# Shaping a nanobody to an NlpC/P60 protein

How does a nanobody grip a surface that mixes charged side chains with rings and exposed backbone? The target is an NlpC/P60 family protein from *Streptomyces piniterrae*, and the site is made mostly of loops, with a short helical stretch. Arginines and a glutamate lie among tyrosines and prolines. Burying a charged group costs it its water, so a binder has to supply polar partners while also covering the nonpolar surfaces nearby.

Target sequence: MHDLPEALRNVPYSGARYPGAETPDCAHGLAGGANCQRYAYAVLRHFGLLIPPLRSAELWADTGATCKADPPQPLDLVLFDGGRAEGRPAGYGAHVGVHLGPDRVLHLCREIGRPAVWTYADFAARPRYARFLGAKRAVGKGGDGGSGAVRRPG

Starting nanobody: QVQLVESGGGSVQPGGSLRLSCVVSGYISSVYLMGWFRQVPGKGLEWVSGILVRIGTTYYADSVKGRFTISQDNAKNTVYLQMNSLKPEDTAMYYCAAPTHDSDDDDDYNYWGKGTQVTVSS

Here is the predicted structure of the unmutated complex.
Amino acid sequence: MHDLPEALRNVPYSGARYPGAETPDCAHGLAGGANCQRYAYAVLRHFGLLIPPLRSAELWADTGATCKADPPQPLDLVLFDGGRAEGRPAGYGAHVGVHLGPDRVLHLCREIGRPAVWTYADFAARPRYARFLGAKRAVGKGGDGGSGAVRRPG
Amino acid sequence: QVQLVESGGGSVQPGGSLRLSCVVSGYISSVYLMGWFRQVPGKGLEWVSGILVRIGTTYYADSVKGRFTISQDNAKNTVYLQMNSLKPEDTAMYYCAAPTHDSDDDDDYNYWGKGTQVTVSS
């Protein structure tokens, strides 16, 4: 893993600070913490990829700013959940991390409370993350002249 | 706070149709998932249909697929449930519901309407 800027290395977990949450500080700042998605999107933004403030179910269903990817590649968003969610769409409540490379996922979770790099086996060992839903890739990654993965969110 | 108000229930013959409405008010910007539930007397709540209101994706319980259609009109802050080919077993109190967005990603359905009765009988 390359050195991330300090603003991305020492972010406390905060579930209330999800993408699009109303907060009194800067709209994209991490000073008050972040949930898994807000953190993952901030990591992608550091690398020039802009993801709209999609919640996990919206991200999984999205085809405007992202597309499904298999196998995961660096900077893909990867989604995990614990399975069964009666009355919930696929991806609802899913945990979101950033694939950095083979068997390395950067993420921010409540259990650790700070950003960490886990293996896929680390996720599989926790009931809440045991199901790997798949990867989502920013549209226009590697293209020129375009605004990375930016499309109007839903 | 979010408020949900259902309407459109009533009595119909088997094979008939009804359209339920759920008007959303209050802090609408916090709503991204809406669901329809029903309760048959003597049974628990059953999920019927749901919609991701910001992107329009819909999904259905197997028992209603092909007969019910969930839709929305964002200009009116309203979610609809079009119920066709109604059967006696669809008789229930129907509720619209939304989860809160003031907690982490795994929110429960915490906002509920008062319900609207659907009765299917000859």
């Amino acid at each position: 893993m390359h050195d991330l800027p300090e603003a991305l290395r020492n972010v406390p977990y905060s579930g209330a600070r999800y993408p699009g949450a109303e907060t009194p500080d800067c709209a994209h700042g991490l000073a008050g913490g972040a949930n898994c998605q807000r953190y993952a999107y901030a990591v992608l933004r550091h690398f020039g990829l802009l993801i709209p403030p999609l919640r996990s179910a919206e991200l999984w269903a999205d085809t405007g700013a992202t597309c499904k990817a298999d196998p995961p590649q660096p900077l893909d968003l990867v989604l995990f959940d614990g399975g069964r969610a009666e009355g919930r769409p696929a991806g609802y409540g899913a945990h979101v991390g950033v694939h950095l490379g083979p068997d390395r996922v950067l993420h921010l979770c409540r259990e650790i409370g700070r950003p960490a790099v886990w293996t896929y086996a680390d996720f599989a060992a926790r009931p809440r993350y045991a199901r790997f839903l798949g990867a989502k890739r920013a549209v226009g990654k590697g293209g020129d002249g375009g605004s990375g993965a930016v499309r109007r969110p839903g | 706070q979010v408020q949900l108000v259902e309407s459109g229930g009533g009595s119909v013959q088997p094979g008939g149709s009804l359209r339920l409405s759920c008007v959303v008010s209050g802090y609408i910007s916090s709503v991204y998932l809406m669901g329809w539930f029903r309760q048959v007397p003597g049974k628990g709540l059953e999920w019927v249909s749901g919609i991701l209101v910001r992107i329009g994706t819909t999904y259905y319980a197997d028992s209603v697929k092909g007969r019910f259609t969930i839709s929305q009109d964002n200009a009116k802050n309203t979610v609809y449930l079009q119920m066709n080919s109604l059967k006696p077993e669809d008789t229930a109190m129907y509720y619209c519901a939304a989860p809160t967005h003031d907690s982490d990603d795994d929110d429960d359905y915490n906002y509920w309407g008062k319900g609207t009765q659907v009765t299917v009988s000859s």

All structures and outcomes here are computed, and none has been measured in an experiment. Residues are numbered sequentially along each chain, without an antibody numbering scheme. Every substitution is in the binder, and each trial modifies and is compared with the running best, initially the starting nanobody.

## 1. Y27L

Y27L ranks about the same as the starting design. The binder's Y27, in CDR1, rests against target E22, whereas the smaller leucine finds no lasting partner. Since that contact disappears at no apparent cost, it probably contributes little. The running best keeps its tyrosine.

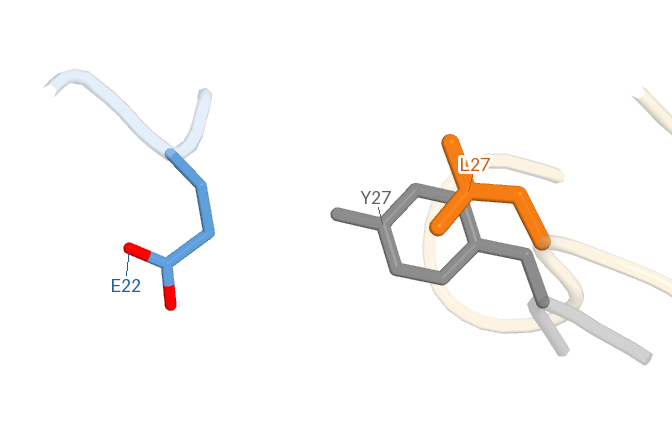
Y27L is shown beside target E22, with the old side chain in gray, the new one in orange and target residues in blue. Dashes in these pictures mark polar contacts in a single prediction; the text goes by what most predictions agree on, which may be fewer bonds.

## 2. L33R

With L33R, the design scores far below the running best. The binder's L33, also in CDR1, lies against the rings of target P89 and Y92. The arginine variant cannot be placed on the target with confidence, so there are no new contacts to interpret. A likely explanation is that a long, charged side chain fits poorly where leucine supplies compact nonpolar packing. L33 stays.

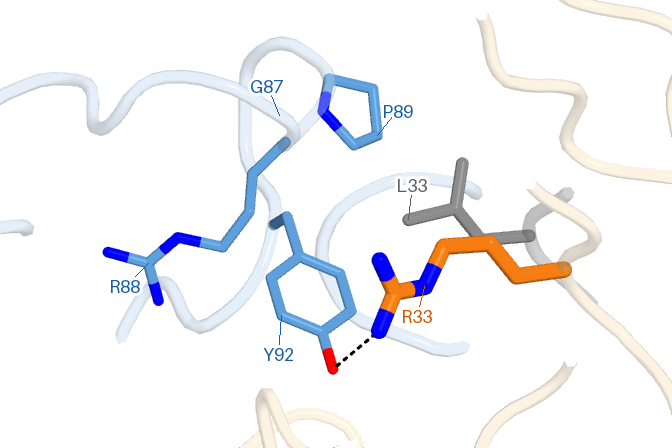
L33R is shown with target G87, R88, P89 and Y92.

## 3. Y32K+D108E

The pair Y32K+D108E ranks far worse. In the running best, binder Y32 in CDR1 touches target R55, E58 and Y92, while binder D108 in CDR3 forms a salt bridge with target R88. The variant has no reliable bound arrangement. Lysine trades a broad ring for a positive charge near an arginine, and glutamate keeps aspartate's charge but extends its reach. The first seems more disruptive, but this trial cannot separate them. Neither is kept.

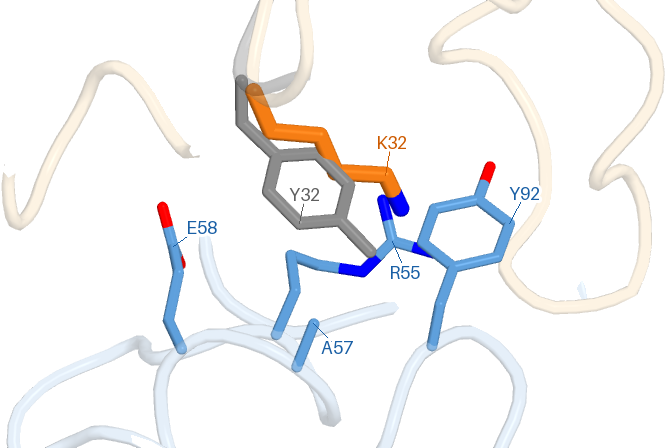
Y32K, with the variant laid onto the earlier design's pose, is shown with target R55, A57, E58 and Y92.

## 4. Y109I

Y109I scores roughly level with the running best. Binder Y109, in CDR3, hydrogen-bonds to the backbone of target G87 and leans on target R88. Isoleucine keeps no persistent contact, the nanobody shifts, and the backbone hydrogen bond between binder D107 and target R88 goes too. The contacts do not explain why these losses cost so little, although the shifted arrangement may compensate. Y109 is retained.

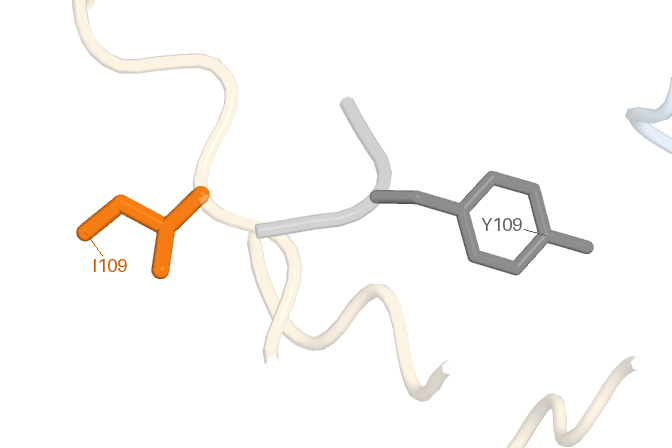
Y109I is shown with the old binder laid onto the new pose, and no target residue is close enough to be drawn.

## 5. Y59R+D106L

Y59R+D106L is expected to be a much weaker binder than the running best. In CDR2, binder Y59 sits against target P89; arginine preserves that contact and adds a hydrogen bond to the backbone of target R88. In CDR3, binder D106 only grazes target R88, while its leucine replacement meets target G93. Binder D105 also gains a salt bridge with target R110.

These apparent gains do not account for the result. Adding a positive charge and removing a negative one near the target's arginines may be costly, but either substitution could be responsible. Both are dropped.

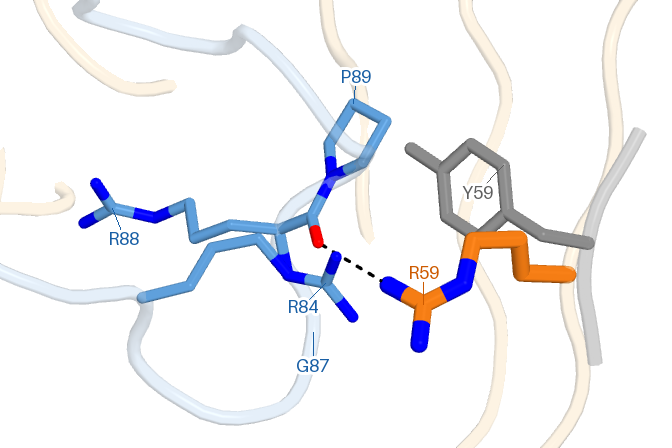
Y59R is shown with target R84, G87, R88 and P89.

## 6. D102K

D102K ranks better than the starting design. Binder D102, in CDR3, has no consistent target contact, whereas K102 makes a backbone-to-backbone hydrogen bond with target A16. The lysine's charged tip takes no part in that bond, so its effect may be indirect. This loop is crowded with aspartates, and reversing one charge could ease their mutual repulsion and let the backbone settle against the target. The variant becomes the running best.

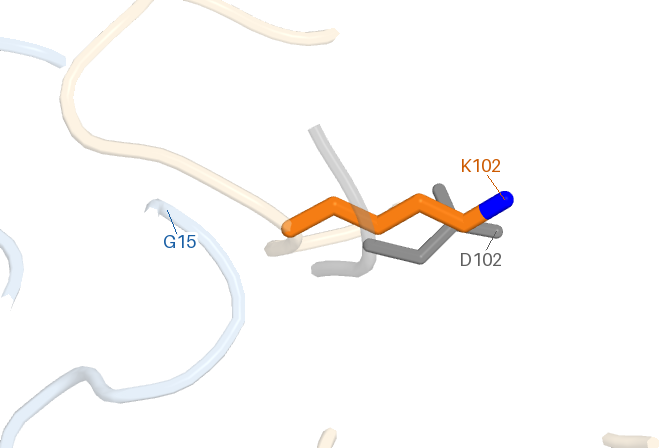
D102K is shown near target G15, with the old binder laid onto the new pose.

## 7. Y59M+P99F

Together, Y59M+P99F score below the running best. Binder M59 touches target P89 as the tyrosine did, and binder F99, in CDR3, touches target Y92 as the proline did. Elsewhere, binder R54 now lies close to target R55, bringing positive charges together. The new nonpolar side chains gain no new partners, and that repulsion may contribute to the decline, though it cannot be traced to either substitution. Neither is carried forward.

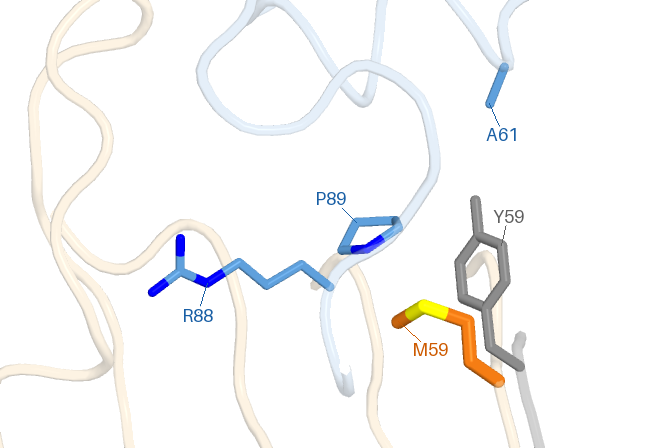
Y59M is shown with target A61, R88 and P89.

## 8. D108Y

D108Y gives a design that ranks worse. The salt bridge from binder D108 to target R88 gives way to a glancing contact from tyrosine. Binder L52, in CDR2, also loses target P89 and picks up target E58. The simplest inference is that R88 benefits from a negative partner, which a neutral ring cannot replace. D108 remains.

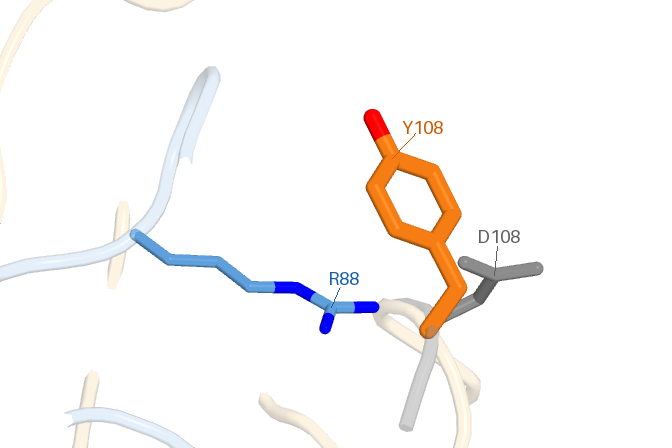
D108Y is shown with target R88.

## 9. P99E

The P99E variant is expected to be a stronger binder than the running best. Where binder P99 simply rests on target Y92, glutamate keeps that packing, adds a hydrogen bond to Y92 and forms a salt bridge with target R88. Binder D108 gives up its own bridge to that arginine. Elsewhere, binder Y32 hydrogen-bonds to the backbone of target A57, binder L52 meets target E58, and binder Y59 meets target R88.

Glutamate seems well suited here because its methylene groups can lie against a ring while its carboxylate serves both polar partners. Target R88 still has an acidic partner, now from another position. P99E joins the running best.

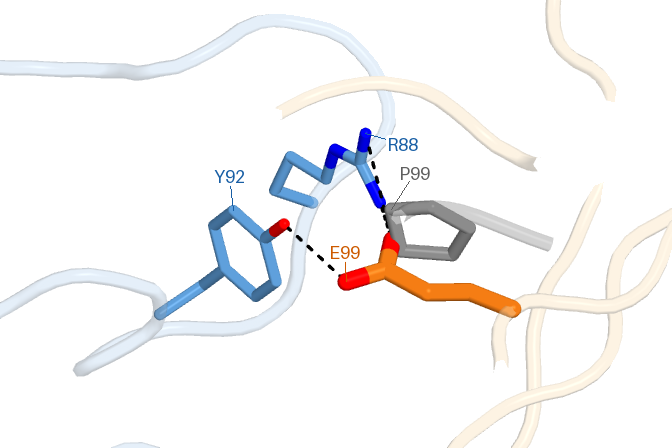
P99E is shown with target R88 and Y92.

## 10. I55D+T57V

I55D+T57V scores far below the running best. Both positions are in CDR2, facing the target's helical stretch: binder I55 covers target E58 and A61, and binder T57 also touches A61. No dependable pose emerges for the variant. Aspartate would put a negative charge beside E58 and remove nonpolar packing, while valine keeps threonine's shape but lacks its hydroxyl. Repulsion is a plausible cause, although the substitutions are not tested apart. Both are discarded.

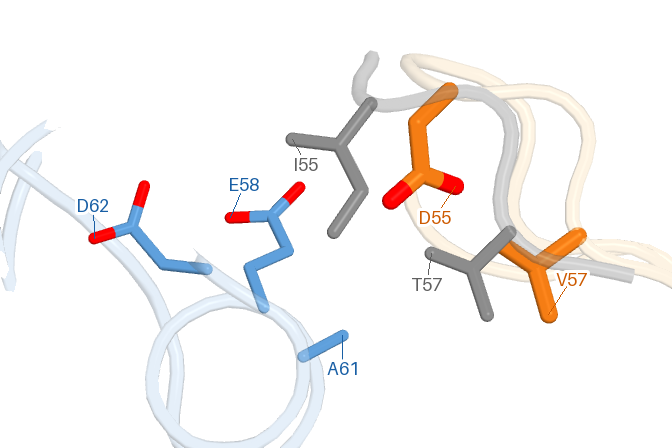
I55D+T57V is shown with target E58, A61 and D62.

## 11. D104A+D108N

The combination D104A+D108N ranks far worse. In the running best, binder D104 in CDR3 hydrogen-bonds to target Y13 and N35, makes a backbone-to-backbone bond with target G15, and forms a salt bridge with target R55. Alanine retains only a faint contact with R55. Binder residue 108 merely brushes target R88, whether aspartate or asparagine.

Binder S103 gains contact with target G15, but binder Y27 loses a hydrogen bond to target E22 and binder T57 leaves target A61. Dismantling the D104 network is the likelier cause, though the charge lost at 108 may matter too. Both aspartates stay.

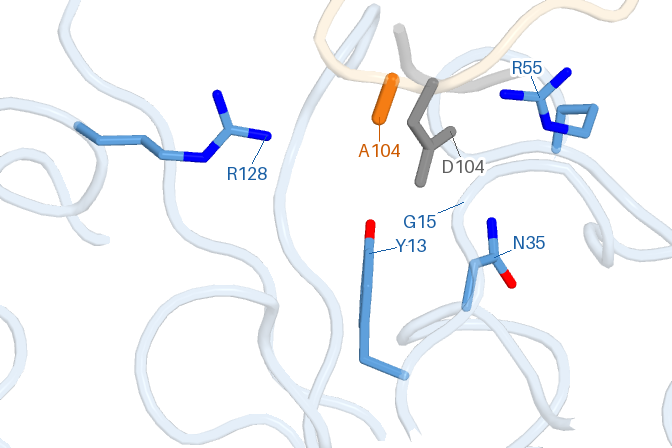
D104A is shown with target Y13, G15, N35, R55 and R128.

## 12. L33I+H101Y

L33I+H101Y scores above the running best. Binder I33 lies against target P89 and Y92 just as leucine does. In CDR3, binder Y101 preserves the histidine's packing and backbone hydrogen bond with target Y18, and also reaches target R55 and E58, hydrogen-bonding to the latter. Some contacts lapse: binder Y27 and Y32 lose their hydrogen bonds to target E22 and A57, respectively, and binder L52 leaves target E58.

Tyrosine's larger ring and hydroxyl offer a plausible explanation, but a better fit from isoleucine could also contribute. Both substitutions are carried forward.

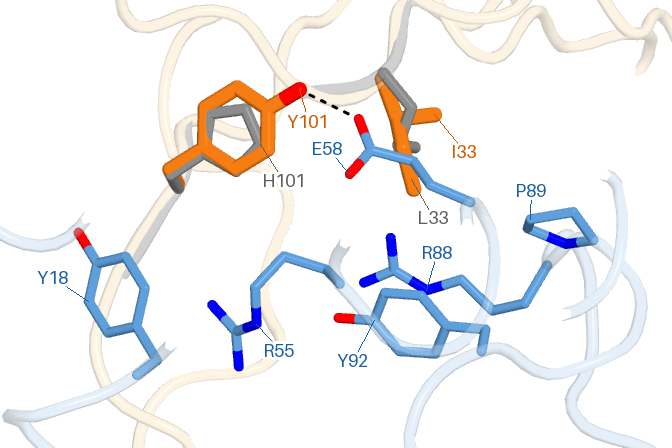
L33I+H101Y is shown with target Y18, R55, E58, R88, P89 and Y92.

## 13. Y32F+Y59K

With Y32F+Y59K, the design is expected to be a far weaker binder. Beforehand, binder Y32 contacts target R55, E58 and Y92, and binder Y59 covers target R88 and P89. Afterward, the bound arrangement is too uncertain to interpret. Phenylalanine removes only a hydroxyl, while lysine removes a ring and brings positive charge near R88. Every variant altering either tyrosine has fared worse, but always with a second substitution present, so their individual importance is unresolved. Both tyrosines are kept.

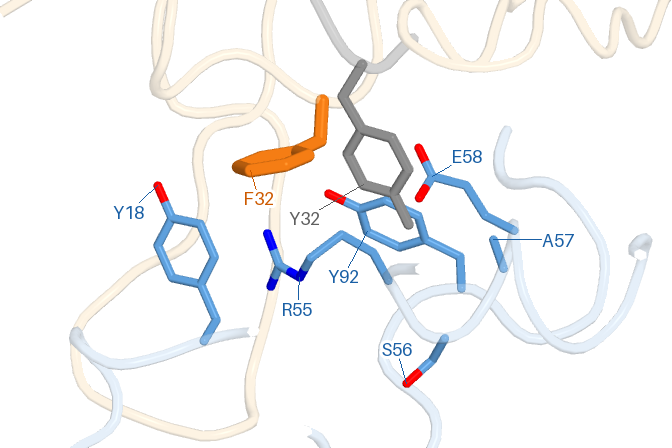
Y32F is shown with target Y18, R55, S56, A57, E58 and Y92.

## 14. K102E

K102E ranks worse than the running best. Binder K102 by now makes a backbone hydrogen bond to target R55. Glutamate loses it and scarcely reaches target Y18, while binder D104 loses its hydrogen bond to target N35. As with the original aspartate, an acid here may unsettle an already acidic loop. Lysine stays.

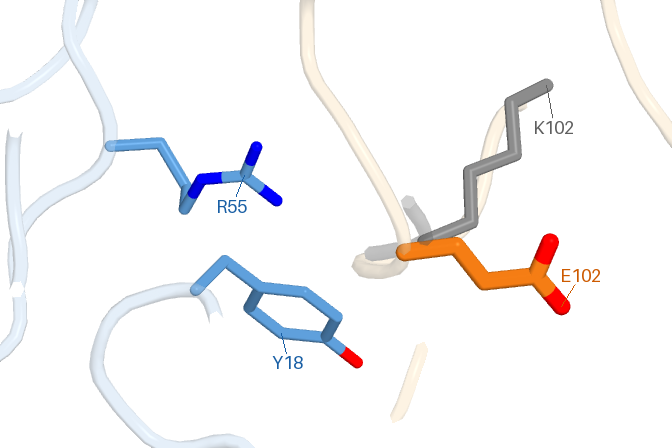
K102E is shown with target Y18 and R55.

## 15. K102R

K102R ranks about even with the running best. Arginine keeps the binder's backbone hydrogen bond to target R55 and adds one to target Y18, without a clear benefit. Across the residues tried here, positive side chains fare better than negative ones, plausibly through their influence on loop shape. The running best keeps K102.

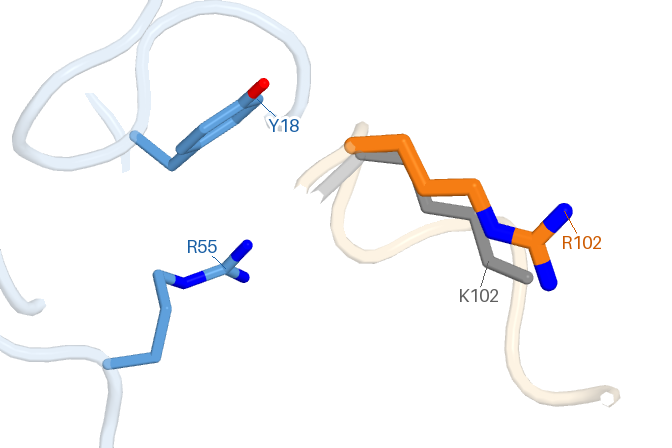
K102R is shown with target Y18 and R55.

## What the predictions favor

The best design overall comes from trial 12 and carries L33I+P99E+H101Y+D102K. It ranks far better than the starting nanobody, and its interface is predicted with confidence.

Final nanobody: QVQLVESGGGSVQPGGSLRLSCVVSGYISSVYIMGWFRQVPGKGLEWVSGILVRIGTTYYADSVKGRFTISQDNAKNTVYLQMNSLKPEDTAMYYCAAETYKSDDDDDYNYWGKGTQVTVSS

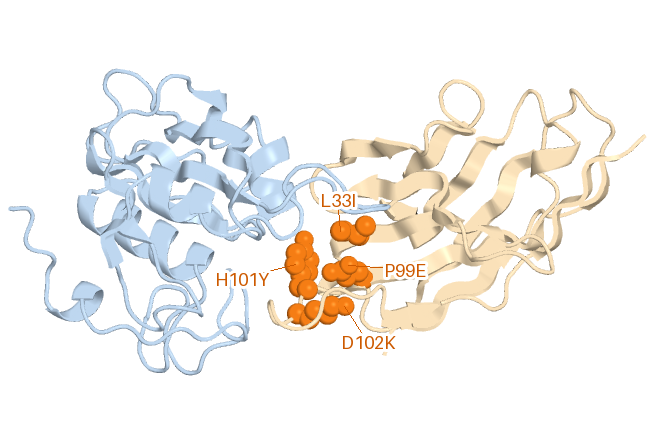
The whole final complex is shown with the target in pale blue, the binder in pale orange and the side chains that differ from the start as orange spheres.

The predictions favor a CDR3 that brings acids to the target's arginines: binder E99 to R88, D104 to R55, and D105 to R110. The evidence is clearest for E99, which is introduced alone and also engages target Y92. Lysine or arginine is preferred at binder position 102, and tyrosine at 101 spans target Y18, R55 and E58.

Around these polar contacts, the favored design packs leucine or isoleucine at binder position 33 against target P89 and Y92. It keeps binder I55 over the helix, binder R54 paired with target E58, and tyrosines at 32 and 59, although none of these last four is tested alone. Binder positions 27 and 109 each tolerate the aliphatic replacement tried.

The predictions argue against arginine at binder position 33, an acid at 102, and leaving target R88 without an acidic partner. Paired substitutions suggest, less certainly, avoiding positive charge at binder positions 32 and 59, an acid at 55, and loss of the carboxylate at 104.